The target was a dihydroneopterin aldolase/epimerase domain-containing protein from Betaproteobacteria.

Target sequence: MLAEIFLRDFVFDCFIGIHDFERGVRQRMQLNIVLQVTRMVPPRDDIALVLDYDYLRLQTLALVKDRVFETQEYLLGKVVDIAFGHPEVIGVLVETCKPDVYPDSAGVGCRLRLSRDEYQALRQQGAWLAD

Starting binder, an 80-residue minibinder: RPRTFEEKANLLRSLLRFYVEQMGLESYELKPKDVNGKKGFTIRIKSPEKLSDRIASKMADQIQYFAKGLDVEATVEFVV

This is the structural model for those sequences.
């Protein structure tokens, strides 16, 4: 079985960007995460038998709390690290979006689809986040 | 330490310059305003042509959300 769990249209505030107004004031960030997993339907109605997805929101909020980001690409990379922190996750689709950049656009963002095998290969090659 | 009112004004001016440059607007005015005992600003944005209601409304929402992050009130109007 290949199944998906998602966090959809999660909006939070963070310091992101290089403009003076961006460095001093939190901006809206919209996050979408899809986790690919191999189990979904539990044999009984018991919370202990399903993947706990609460870490996605909680760890993202902790990540951005007292931190300034310059690029969405780097923030996205950190969220991918969070998503793969659960060992049952075999793939991710992560999207960040700044909805407030241009009034004539719904937003400017970046999206990355990555399997755990690809993720581990990138890390092994030194082609992932250094910190 | 908390920002001064003038520091907040300067951040708003930086944001408004960004909009003027990126959206092809003509100019902006930023003036102090007291609303129900809370300090804030009146913002007037001049454009060479009337902005669509959708774009003007979204720009005002974006500016007001930014101002909320500075703990100030902002009212936005659009003129040609």
């Amino acid at each position: 079985m290949l199944a998906e769990i998602f966090l959809r249209d999660f909006v939070f505030d963070c310091f992101i960007g290089i403009h003076d107004f961006e460095r001093g004031v939190r901006q809206r960030m919209q996050l979408n995460i899809v986790l690919q997993v191999t189990r979904m339907v539990p044999p009984r109605d018991d919370i202990a038998l399903v993947l706990d997805y609460d870490y996605l929101r909680l760890q993202t909020l902790a990540l951005v709390k007292d931190r300034v980001f310059e690029t969405q690409e780097y923030l996205l990379g950190k969220v991918v690290d969070i998503a793969f922190g659960h060992p049952e996750v075999i793939g991710v689709l992560v999207e960040t979006c700044k909805p407030d950049v241009y009034p004539d656009s719904a937003g400017v963002g970046c999206r990355l689809r990555l399997s755990r095998d690809e993720y581990q290969a990138l890390r092994q090659q030194g082609a992932w986040l250094a910190d | 330490r908390p920002r001064t009112f003038e520091e907040k004004a300067n951040l708003l001016r930086s944001l408004l310059r960004f909009y003027v440059e990126q959206m092809g607007l003509e100019s902006y005015e930023l003036k102090p305003k007291d609303v129900n005992g809370k300090k804030g600003f009146t913002i007037r944005i001049k454009s060479p042509e009337k902005l669509s209601d959708r774009i003007a409304s979204k720009m005002a929402d974006q500016i007001q959300y930014f101002a909320k992050g500075l703990d100030v009130e902002a009212t936005v109007e659009f003129v040609v």

The target site combined a hydrophobic patch at F21 and V25, the charged strand residues D13 and R28, and a loop running from P99 to S105. The binder met it with two helices and a loop near its own N-terminus. All structures and binding effects described here were computed rather than measured. Each candidate was made from, and compared with, the best design so far, termed the incumbent.

L11G, in helix 1 of the binder, had a roughly neutral influence on predicted binding. L11 had only grazed target D20, F21 and V25, and glycine still grazed F21, so there was apparently little contact to lose. The starting design remained the incumbent.

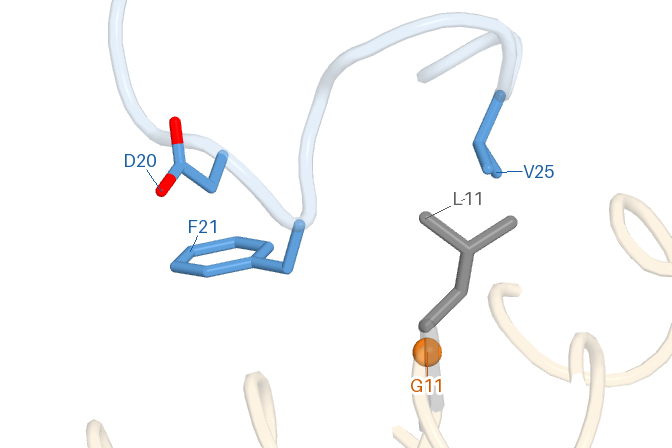
L11G beside target D20, F21 and V25, with the old side chain in gray, the new residue in orange and target residues in blue. Each close-up shows one of several predicted models, with close polar atoms joined by dashes; the text follows the consensus of the predictions, so the two can differ.

The modelled interaction between the target and the L15K variant benefited. Like leucine, the lysine in helix 1 lay against target F21. Elsewhere, binder I55 gained packing with target P103, and binder Q62 a hydrogen bond to the target Y102 backbone. Lysine may have suited this spot because its aliphatic stem can cover a ring while its charge complements an acidic neighborhood. L15K was carried forward.

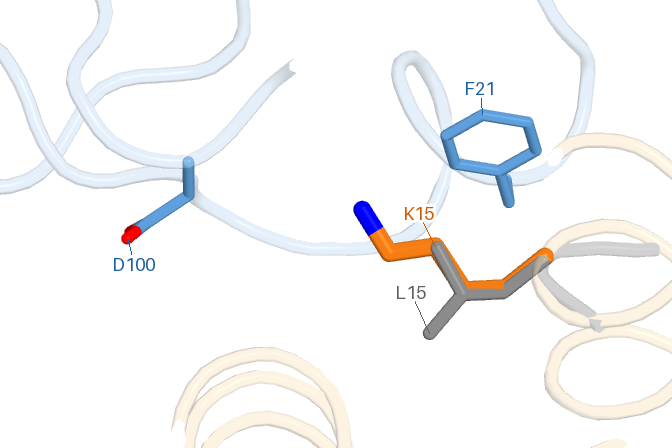
L15K with target F21 and D100.

G69N was predicted to strengthen binding greatly. G69, in helix 2, had merely brushed target V25, whereas asparagine hydrogen-bonded to target D13 and the R26 backbone, plausibly anchoring this end of the helix. Binder K15 also gained a hydrogen bond to the target D100 backbone, although binder R3 lost its packing against target G24. G69N joined the incumbent.

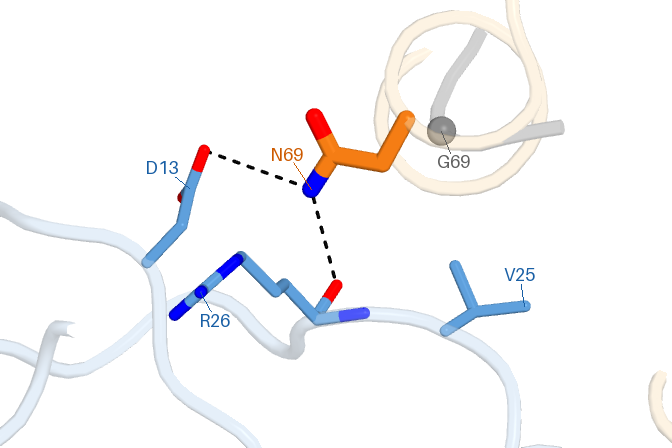
G69N with target D13, V25 and R26.

Incorporating R3K/Y65W/F66M sharply reduced expected affinity. In the incumbent, R3 had bonded to the target G24 backbone, Y65 had bonded to target D13 and lain across D13 and R28, and F66 had covered target F21 and V25. The candidate could not be placed reliably on the target. Loss of the tyrosine hydroxyl or the phenyl ring may have mattered, but neither was isolated.

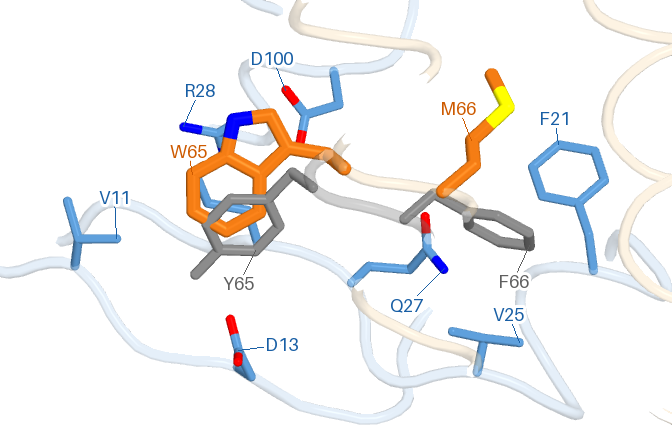
Y65W and F66M overlaid on the earlier design's pose, near target D13, F21, V25 and R28.

R54Y/D61N/N69H, all within helix 2, strongly disfavored predicted binding. Position 54 made no lasting contact before or after, while the neutral N61 gave up the salt bridge to target R28. H69 still bonded to target D13 and rested against D13 and R26, but lacked the R26 backbone bond. Binder K15 also lost its bond to target D100. Together, these polar losses probably outweighed the added packing.

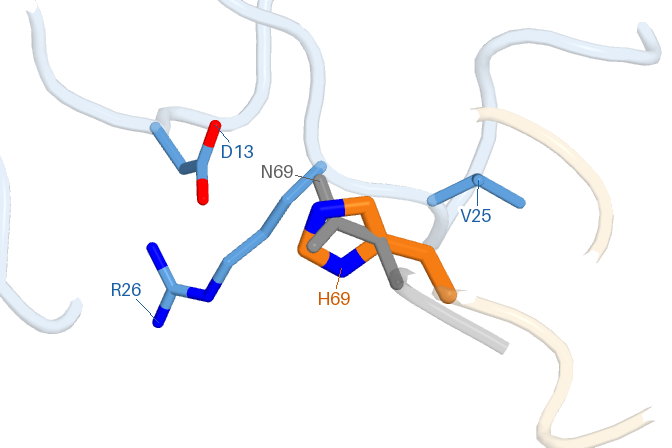
N69H with target D13, V25 and R26.

The computed interaction with the L70E variant suffered badly. L70, in helix 2, had rested on target V25, and no dependable binding geometry emerged with glutamate. A carboxylate is costly to withdraw from water onto a nonpolar surface, which could explain the result.

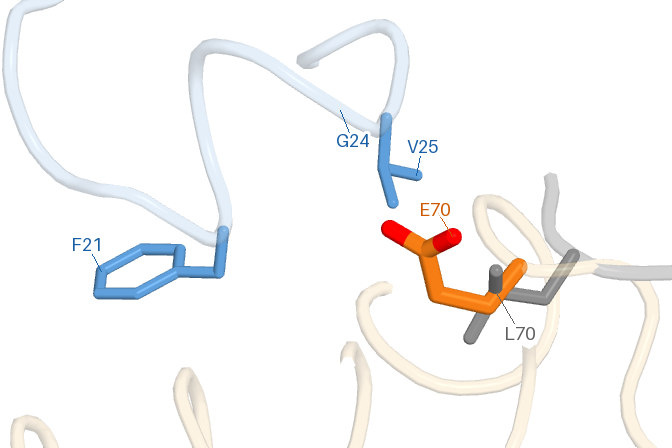
L70E overlaid on the earlier design's pose, near target F21, G24 and V25.

Y19F was predicted to leave binding essentially unchanged. Either ring at this helix 1 position lay against target P103, suggesting that the hydroxyl was dispensable. Binder F18 and I55 lost packing with target Y102 and P103, respectively, at no evident cost. The incumbent kept Y19.

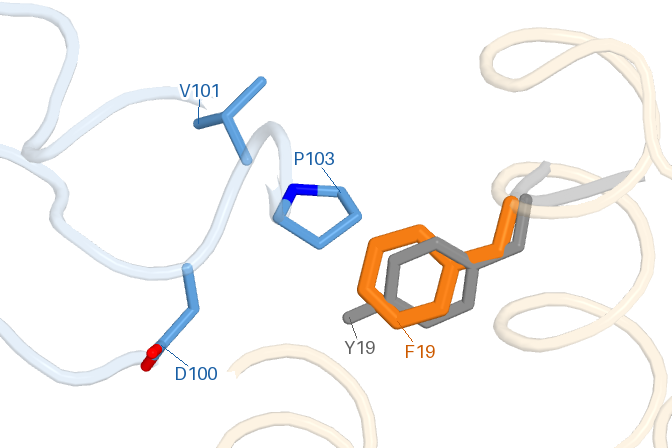
Y19F with target D100, V101 and P103.

Introducing L11D/S14M/K15R into helix 1 greatly lowered modelled affinity. In the incumbent, L11 by now lay against target V25, S14 and K15 contacted target F21, and K15 bonded to the target D100 backbone. The candidate's placement was uncertain, leaving its contacts unknown. Aspartate beside the hydrophobic patch and crowding by methionine were both possible causes.

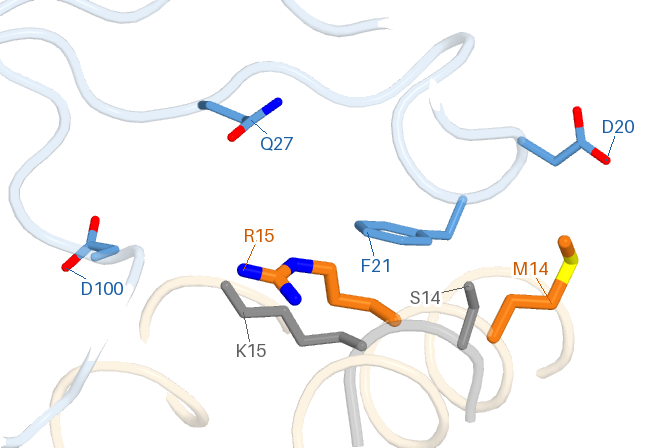
K15R and S14M with target D20, F21, Q27 and D100.

R3Y/Q22E/D61E favored predicted binding. In the binder's loop, Y3 kept the hydrogen bond to the target G24 backbone and added packing against that glycine, whose exposed backbone can accommodate a flat ring. E22, in helix 1, lay against target Y102 as glutamine had. E61 preserved both the salt bridge to target R28 and the proximity to the like-charged target D100. The new packing may have helped, but no mutation was tested alone. All three entered the incumbent.

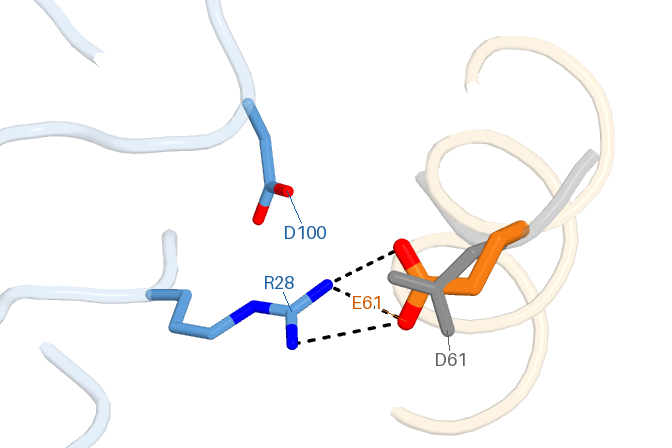
D61E with target R28 and D100.

The modelled interaction with the Y3R/K58R/Q62E variant suffered greatly. Reverting to R3 removed the packing on target G24. In helix 2, R58 stayed against target P103 and added bonds to the P99 and S105 backbones. E62 kept its packing but lost glutamine's bonds to the target P99 and Y102 backbones, and brought negative charge near target D100. Binder N69 also lost its bond to target D13. Glutamate cannot donate hydrogen bonds as an amide does, making it a plausible contributor.

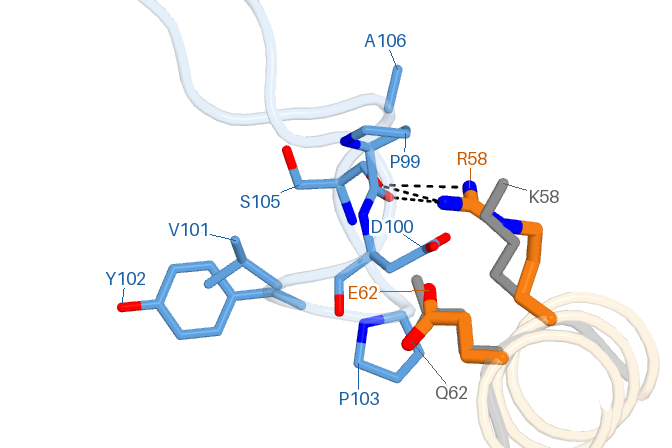
Q62E and K58R with target P99, D100, Y102, P103 and S105.

Y19F/F66M/L70F was predicted to weaken binding severely, and gave no trustworthy complex. Binder Y19 had contacted target P103, while binder F66 and L70 together had covered target F21 and V25. Because Y19F alone had been neutral in an earlier incumbent, suspicion fell on the other two mutations, which preserved hydrophobicity but changed shape.

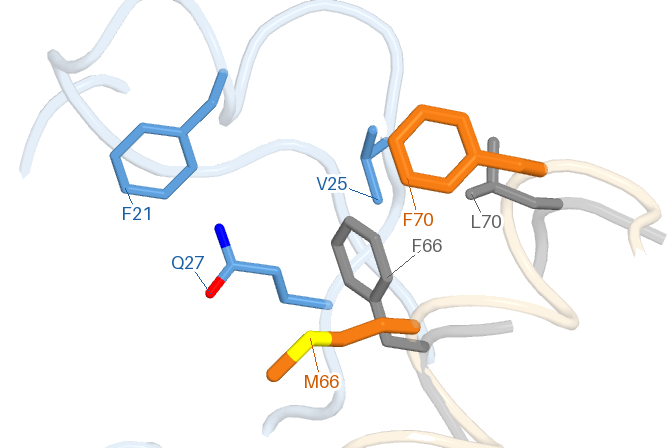
F66M and L70F with target F21, V25 and Q27.

Incorporating F18I/F66Y/L70F markedly reduced expected affinity. F18, in helix 1, had spanned target H19, F21, V101 and Y102, and binder F66 and L70 had occupied the hydrophobic patch. The new contacts could not be established. Isoleucine may have been too short to span those residues, or the added hydroxyl and larger ring may have fitted the patch poorly.

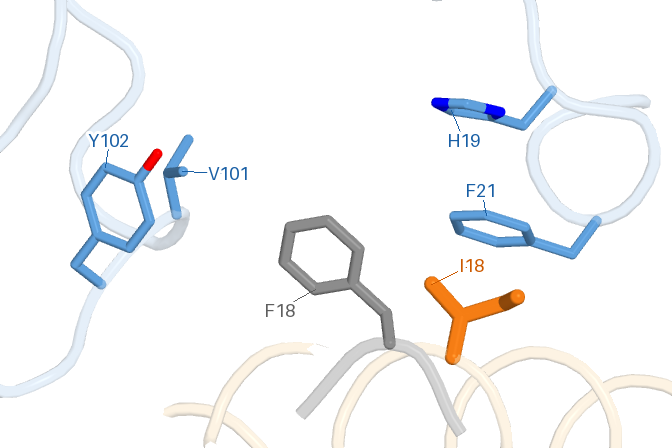
F18I with target H19, F21, V101 and Y102.

S14I/F18S/Q62N, spread over both helices, strongly disfavored computed binding. I14 still met target F21, but S18 held none of the ring's contacts, and the shorter N62 kept only packing on target D100. Binder K15 and F66 came away from target F21, and binder I55 from target P103. New packing of binder L11 on target F21 did not compensate, nor did bonds from binder Y19 and K58 to the target D100 and P99 backbones. Reach at positions 18 and 62 thus appeared to matter.

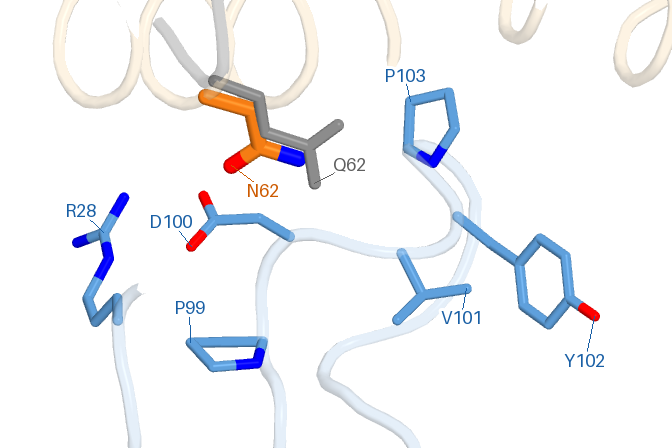
Q62N with target P99, D100, Y102 and P103.

The predicted interaction with the L11D/E22Y/K58L variant deteriorated steeply. The original residues had rested on target V25, Y102 and P103, respectively, and without a reliable model the contacts could not explain the decline. L11D had now appeared in two poorly ranked candidates, hinting that an acid was less tolerable there than glycine, though it was never isolated.

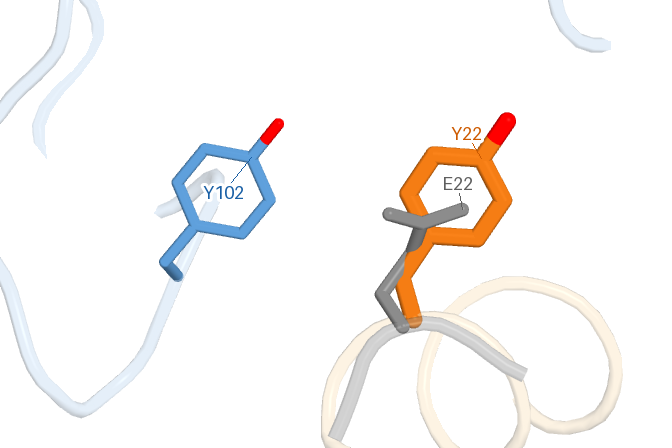
E22Y overlaid on the earlier design's pose, near target Y102.

K15R/I55P/Y65L was predicted to weaken binding greatly. R15 reproduced lysine's contacts with target F21 and D100. P55 only grazed target P103, where isoleucine had covered P103 and D104, and L65 kept contact with target R28 but lost D13. Binder E61 moved away from target R28 and D100, losing its salt bridge, and binder Q62 lost its bond to target P99. Proline may have distorted helix 2, compounding the loss of the tyrosine.

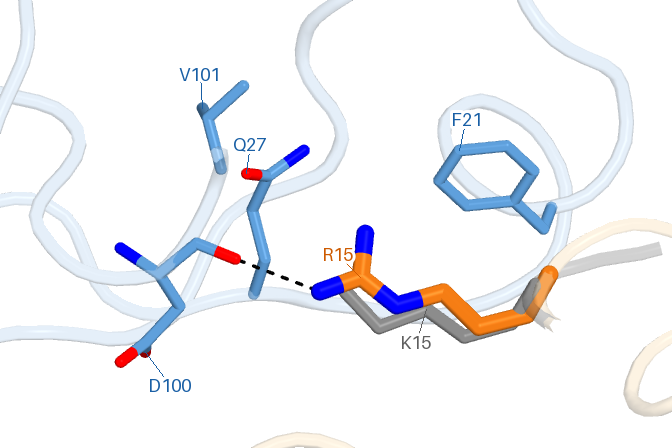
K15R with target F21, Q27, D100 and V101.

Introducing F18I/Y65L/F66R sharply lowered modelled affinity, and no credible bound arrangement was found. The mutations removed the rings that had met target F21 and Y102, D13 and R28, and F21 and V25, respectively. Lost aromatic packing and a charge facing the hydrophobic patch were likely, though inseparable, causes.

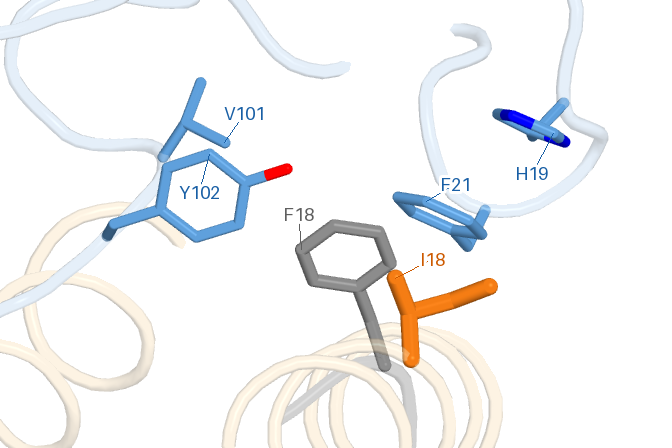
F18I beside target H19, F21, V101 and Y102.

The best design overall carried R3Y/L15K/Q22E/D61E/G69N. It was predicted to bind far better than the starting design, and its interface was modelled with confidence.

Final sequence: RPYTFEEKANLLRSKLRFYVEEMGLESYELKPKDVNGKKGFTIRIKSPEKLSDRIASKMAEQIQYFAKNLDVEATVEFVV

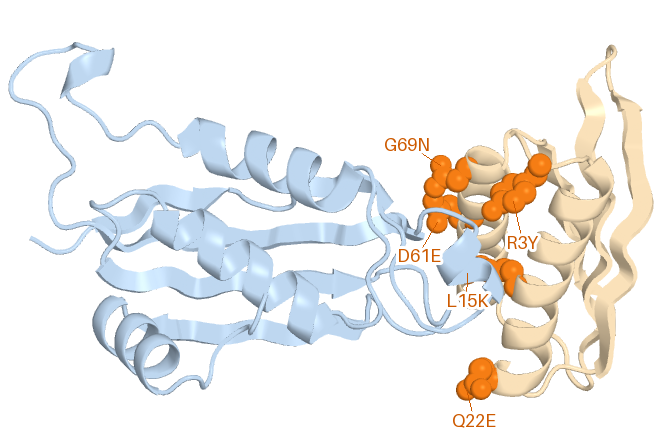
The final complex, with the target in pale blue, the binder in pale orange and side chains differing from the start as orange spheres.

Overall, the predictions favored a closely fitted hydrophobic center: binder F18 reaching between target F21 and Y102, F66 and L70 over the target F21 and V25 patch, and binder Y19, M23, I55, K58 and M59 around target P103. Around it they favored polar groups of suitable length, with the clearest evidence for asparagine at 69, bonding to target D13 and the R26 backbone, and lysine at 15, lying along target F21 toward D100. Support came only from combined mutations for glutamine at 62 against the target loop backbone, tyrosine at 65 on target D13, an acid at 61 opposite target R28, and tyrosine at 3 on target G24. Glycine at 11 and phenylalanine at 19 were tolerated. The predictions argued against glutamate at 70 and, less directly, against acids at 11 or 62, proline in helix 2, smaller residues at 18, and reshaping positions 65, 66 or 70, even with other hydrophobic side chains.